Tuning an antibody against Wolbachia ribosomal protein bS16

The surface this antibody covers is a short helix and the loop after it, flanked by the target's N-terminal region on one side and a stretch rich in glutamate and lysine on the other. The target is bS16, a protein of the small ribosomal subunit, from Wolbachia pipientis subsp. Culex pipiens. The binder is an Fv, a pair of heavy and light variable domains.

Target sequence: MAVKIRLARFGAKKRPFYRIVVADSRAPRDGRFIERIGQYDPMLPKDNKNRVVVKADRLKHWLSVGAQATERVMWFIKKGIVDLETESKKIEKKKVEKVQGQEA

Starting design: VH: EVQLVQSGAEVKKPGSSVKVSCKASGYSFRDSLISWVRQAPGQGLEWMGVIIIIPGSTNYAQKFQGRVTITADESTSTAYMELSSLRSEDTAVYYCARINIVRPGSVTYWGQGTLVTVSS VL: NFMLTQPHSVSESPGKTVTISCTRSSGSIGSVYVQWYQQRPGSAPTTVIYETNKRPSGVPDRFSGSIDSSSNSASLTISGLKTEDEADYYCQSADISSATGVFGGGTKLTVL

Backbone model:
């Protein structure tokens, strides 16, 4: 059994809204999950920046430790909707700021 | 302190199995990812597989699929790697390695290694 | 499936700087974190870089990690080389499609 990065349906009838979660593949779709890392609102226009929102550092972490993204989540990555390389540069800047703050 | 203490060296015959243990101390075992890595004499590191303790999920390298089983026992804070149908090419030092998947920025800690020698 | 290619060996004098490369054959090096491990003869590996460019507590700041998207590679840079840095160095990345780890072939660093 594997750890999956998948969409979990939330929202009202006829108003779909998804959380992007990390969960055991055996867990029910509305069951417990390990971590919520984002959301997907399919009702928003495709050019709206809030349509797919993902904590890129958490997605990158889980991919790095062997979680398997589902086909839909992989599609977000492959289409460039989530930019994993930009978050690497943000992480470098954050580390420098933390070190300077501790020394100050 | 994070410590990973592995079981002692073993000498095995071809066709048998070996089970190496990796006992963790100094951290929450439940929050762990445990990887198994081996190193044949004079060779580099080779990734074998992983277990995420909660929920007990495993993944294995294709090379070892069907021969390796990784398990964990929360009550003893111990992970196990069992390799079956041993051959002389399986002679290596076997390492466990651990990260905390709950805490951001966790560093990998390594066990001391377990030498497994497969000879007739 | 992909490979991580490292130079077989590198050498440099004490006080100088060395860079060890780790080139990924397919898929983006920047899509997942890269780790770097140091292994002295007869010892277990230890982590010198995690999450691509971060140092564990106790690792000197002369160790640094980076990536270069154009060459699809990661680098470990060690400045102010000391004789104690003489070791084998391994990079590690992940295969997203199979959810498995991948090590580079290793680099022997000699400090002369």

Numbering runs sequentially along each chain and follows no antibody scheme. All structures and binding outcomes here are predictions, with no experiment behind them.

At the start, light Val32, Tyr33 and Ala94 gather around Ser64 of the target helix, while heavy Leu33 and Ile101 rest on target Val65 and Trp62, respectively. The heavy chain's second binding loop, CDR-H2, covers target Ala2, Val3 and Asp24. Each step applies substitutions to the working design, the best so far, and is judged against it.

Step 1, heavy I53P+P55T in CDR-H2, leaves predicted binding about the same. Heavy position 53 has no lasting contact in either form. Like the proline it replaces, heavy Thr55 touches target Asp24 and hydrogen-bonds through its backbone to target Arg26, but it loses target Val3. The pose shifts, trading some contacts for others, and the starting design stays.

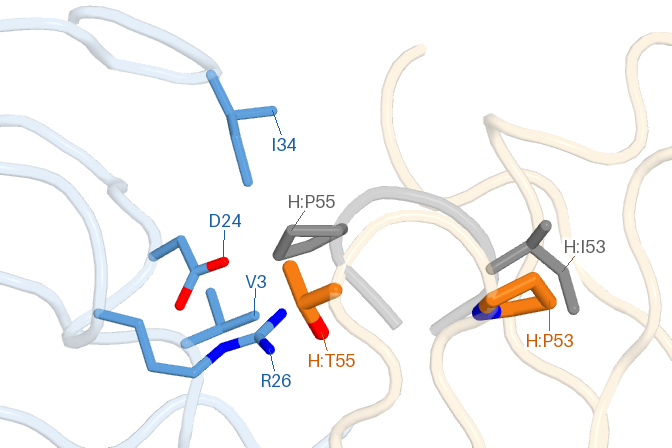
Heavy P55T and I53P near target Val3, Asp24, Arg26 and Ile34, with old side chains gray, new ones orange and target residues blue. Here and below, any dashes link polar atoms that lie close in one sampled model; the description keeps to bonds found in a majority of the models.

Step 2, light S31I+S98T, is predicted to boost binding. In CDR-L1, light Ser31 grazes target Lys60, Leu63, Leu84 and Glu85, whereas isoleucine brushes Lys60, Ile77 and Leu84. Light position 98, in CDR-L3, stays off the target. A nonpolar side chain plausibly suits these largely greasy neighbors better, although the contacts are faint and neither substitution is tested alone. Both enter the working design.

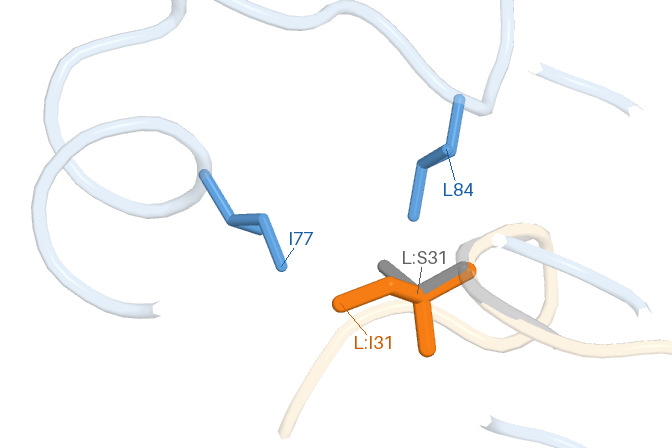
Light S31I beside target Ile77 and Leu84.

Step 3 brings heavy R103K + light S97R, and predicted binding hardly moves. Heavy position 103, in CDR-H3, keeps its positive charge and still has no partner, while light Arg97 in CDR-L3 only skims target Gln68. New packing elsewhere, on target Trp62 and Val65, brings no clear benefit, and the pair is dropped.

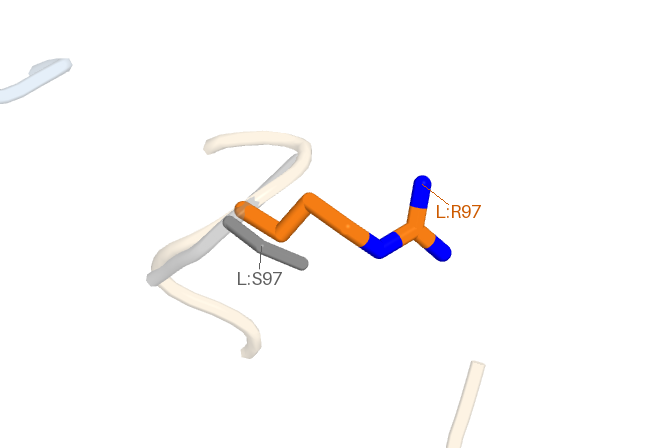
Light S97R, with no target residue near enough to draw.

In step 4, heavy P55V + light T52S is predicted to diminish binding. Heavy Pro55 lies against target Asp24 and Ile34, with a backbone hydrogen bond to Arg26. The variant docks differently, putting the valine on target Leu59 and Lys60 and bringing light position 52, in CDR-L2, into faint contact with target Met1. Proline's rigid ring may help shape CDR-H2 for its original site. Neither substitution is kept.

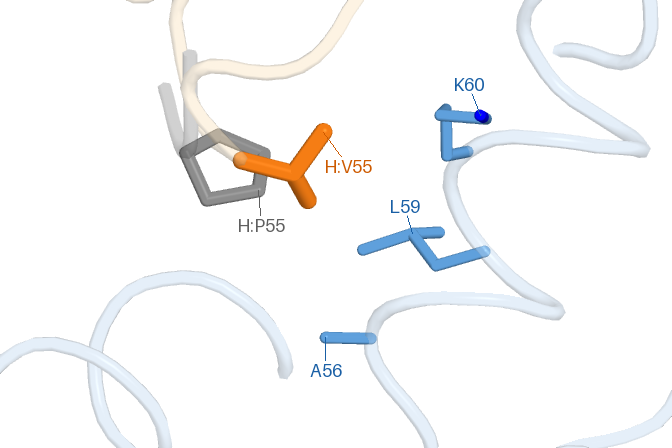
Heavy P55V with target Ala56, Leu59 and Lys60, the old binder overlaid on the new pose.

Step 5, heavy P55V+G56D, has little effect on predicted binding. The antibody again docks differently, with the valine on target Lys60 and Leu63. Heavy Gly56 grazes target Met1, while its aspartate replacement sits near the like charge of target Glu103. Every Pro55 replacement so far accompanies a moved pose, suggesting a role in positioning, but the contacts do not explain why this variant holds level. It is set aside.

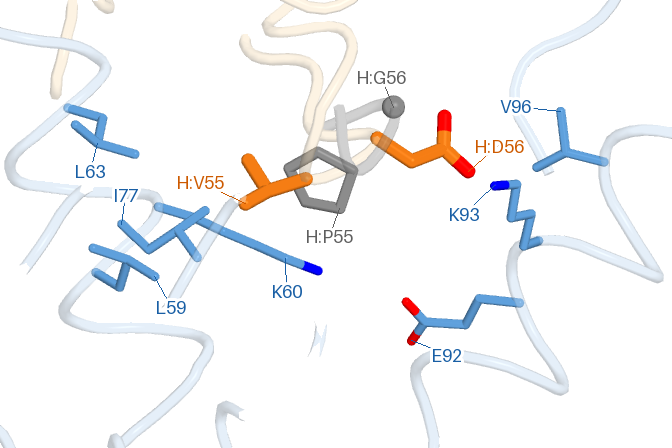
Heavy P55V and G56D with target residues including Lys60, Leu63 and Ile77, the old binder overlaid on the new pose.

For step 6, heavy N100D+V102L+R103K in CDR-H3, the prediction is a slight boost in binding. Heavy Val102 has no stable contact, but leucine reaches target Trp62 and forms a backbone hydrogen bond to target Arg58. The other two positions remain unengaged. A longer nonpolar side chain meeting an aromatic ring is a reasonable explanation, though its share cannot be separated out. All three substitutions carry forward.

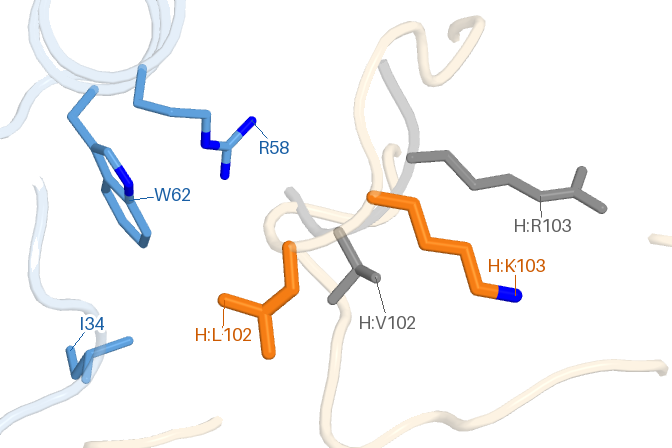
Heavy V102L and R103K with target Ile34, Arg58 and Trp62.

Step 7, heavy I53T + light S97R, is expected to diminish binding. Neither position holds on to the target before or after. Elsewhere, packing on target Val65 and Gln68 is lost while other contacts form, so there is no clear cause. The working design is unchanged.

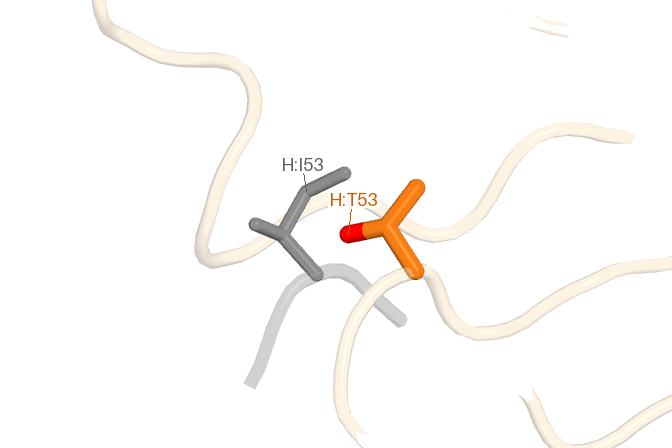
Heavy I53T, with no target residue within drawing range.

With step 8, heavy P104S + light G101L, predicted binding gets a boost. Light Gly101 in CDR-L3 has no side chain to offer, whereas leucine settles against target Val65. In CDR-H3, serine gives up the proline's glancing contact with target Arg58. The surroundings adjust: heavy Ile52 gains target Trp62 as heavy Leu102 loses it, and heavy Ile101 leaves target Val65. Covering that nonpolar valine with leucine may drive the gain, though a more flexible CDR-H3 could also contribute. Both substitutions are kept.

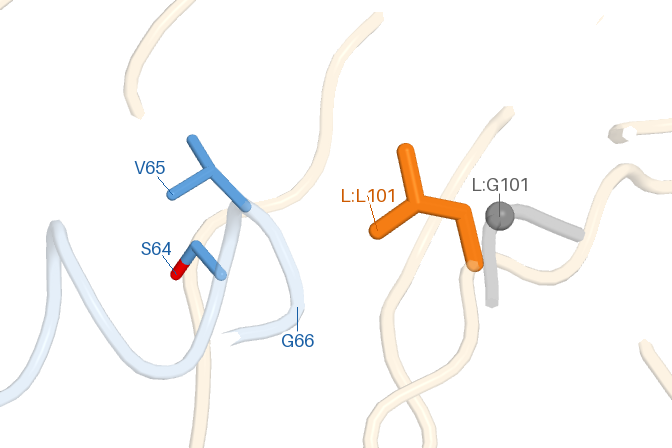
Light G101L beside target Ser64, Val65 and Gly66.

Step 9, heavy L33G+I99H+I101V, comes out about even in predicted binding. Glycine at heavy position 33, in CDR-H1, loses target Val65, while histidine in CDR-H3 presses on it where heavy Ile99 only brushes it. Heavy Val101 retains target Trp62, its backbone hydrogen bond moving from target Arg58 to His61. Light Leu101 also loses target Val65, so the histidine may be compensating for both leucines. The set is not adopted.

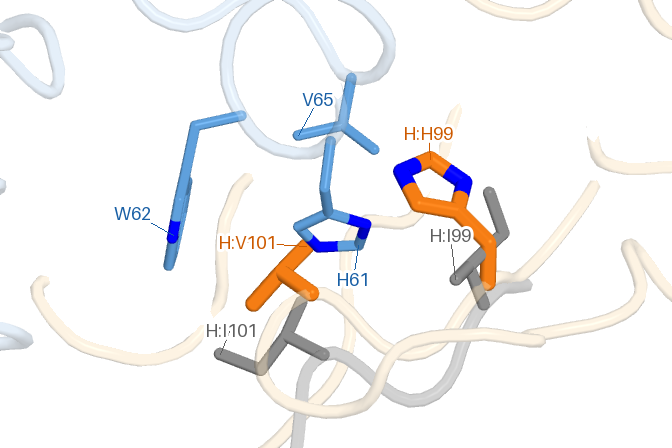
Heavy I101V and I99H with target His61, Trp62 and Val65, the old binder overlaid on the new pose.

Step 10 combines heavy I99F + light Y33V+K54N and is predicted to diminish binding. Light Tyr33, in CDR-L1, spreads across target Lys60, His61 and Ser64. Valine keeps the backbone hydrogen bond to Ser64 but packs against Lys60 alone. Heavy Phe99 gains target Val65, and light position 54, in CDR-L2, stays uninvolved. Losing the broad aromatic ring seems the likeliest cost, and all three are discarded.

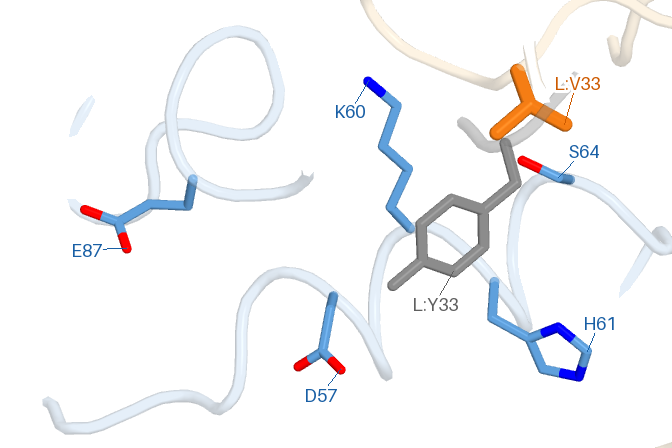
Light Y33V among target Asp57, Lys60, His61, Ser64 and Glu87.

After step 11, heavy I99E + light A99G, predicted binding is essentially unchanged. Heavy position 99 only skims target His61 and Val65 either way, which may be why it tolerates a charge. In CDR-L3, glycine loosens the alanine's contact with target Gln68, perhaps offset by a new backbone hydrogen bond from light Thr98 to that residue. The working design stands.

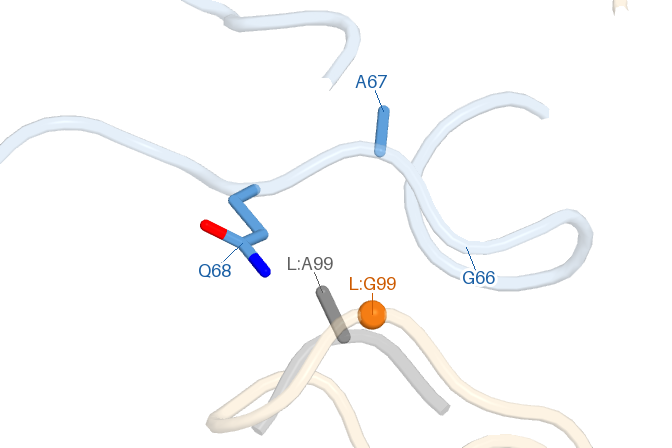
Light A99G next to target Gly66, Ala67 and Gln68.

Step 12, light G30S+A94S, diminishes predicted binding. Light Ser30, in CDR-L1, keeps the backbone hydrogen bond to target Lys60 and gains a bond to target Glu85, but light Ser28 loses its own bond to that glutamate. Light Ser94, in CDR-L3, stays against target Ser64 and bonds to its backbone. Polar groups must shed water to pair up, so the new bonds may not repay their cost in a snug space. Neither serine is retained.

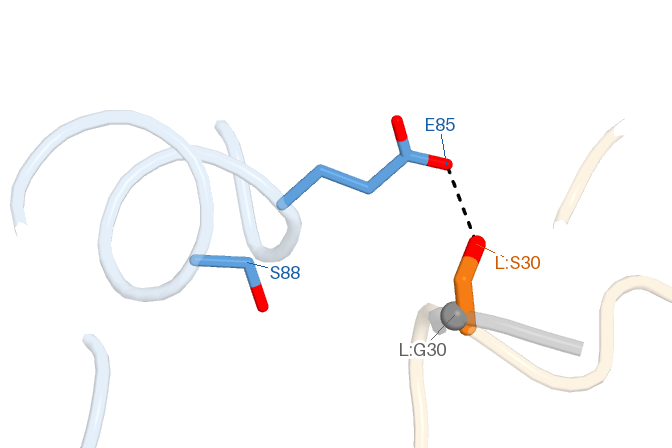
Light G30S with target Glu85 and Ser88.

In step 13, light G30Q+Y33E+K54H is predicted to diminish binding sharply. Light Gln30 engages target Glu85, and light Ser28 again loses its bond there. Light Glu33 gains a hydrogen bond to target Ser88 and a salt bridge to target Lys89, which light His54 also touches, but the tyrosine's packing on target His61 disappears. These polar links appear to be poor compensation for the ring, although the blame may be shared. The substitutions are dropped.

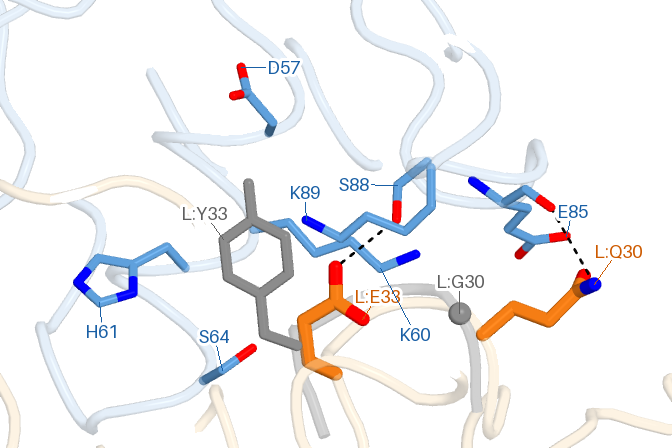
Light Y33E and G30Q with target residues including Lys60, His61, Ser64, Glu85, Ser88 and Lys89.

Step 14, light V32E+A94N, greatly diminishes predicted binding. In the working design, light Val32 sits on target Leu63 and Ser64, and light Ala94 also meets Ser64. The variant yields no reliable docking arrangement, so its contacts cannot be read. Larger, charged or polar groups probably fit badly this close to the helix. The pair is not carried forward.

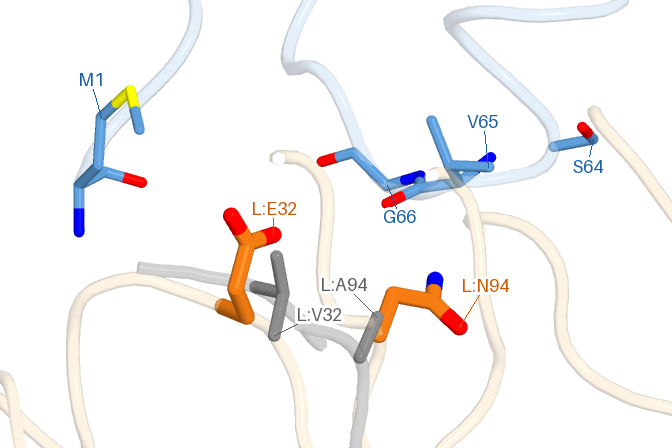
Light V32E and A94N with target Met1, Ser64, Val65 and Gly66, the old binder overlaid on the new pose.

The best design overall is the one from step 8, carrying heavy N100D+V102L+R103K+P104S and light S31I+S98T+G101L. It is predicted to bind far better than the start, with moderate confidence in the modelled interface.

Final design: VH: EVQLVQSGAEVKKPGSSVKVSCKASGYSFRDSLISWVRQAPGQGLEWMGVIIIIPGSTNYAQKFQGRVTITADESTSTAYMELSSLRSEDTAVYYCARIDILKSGSVTYWGQGTLVTVSS VL: NFMLTQPHSVSESPGKTVTISCTRSSGSIGIVYVQWYQQRPGSAPTTVIYETNKRPSGVPDRFSGSIDSSSNSASLTISGLKTEDEADYYCQSADISTATLVFGGGTKLTVL

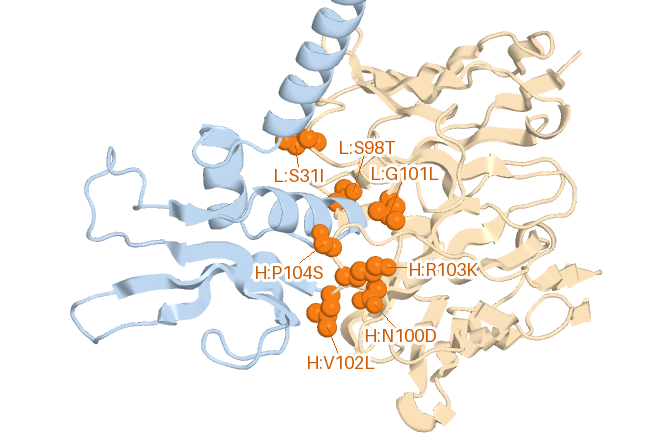
The whole final complex, with the target pale blue, the binder pale orange and side chains that differ from the start as orange spheres.

For this target, the predictions favor close, mostly nonpolar coverage of its helix from Lys60 to Val65. That means an aromatic ring at light Tyr33, compact side chains at light Val32 and Ala94, and glycine at light position 30, with light Ser28 bonded to target Glu85. The gains accompany larger hydrophobic residues at light 31, near target Leu84, at light 101, against target Val65, and more modestly at heavy 102, though each arrives with other substitutions. Heavy Ile52 and Ile101 cover target Trp62, and heavy Pro55 appears to help hold the pose.

Heavy position 99 seems tolerant of varied chemistry. The predictions disfavor combinations that remove the light Tyr33 ring or put polar or charged side chains at light positions 30, 32 and 94, even where these add hydrogen bonds or a salt bridge.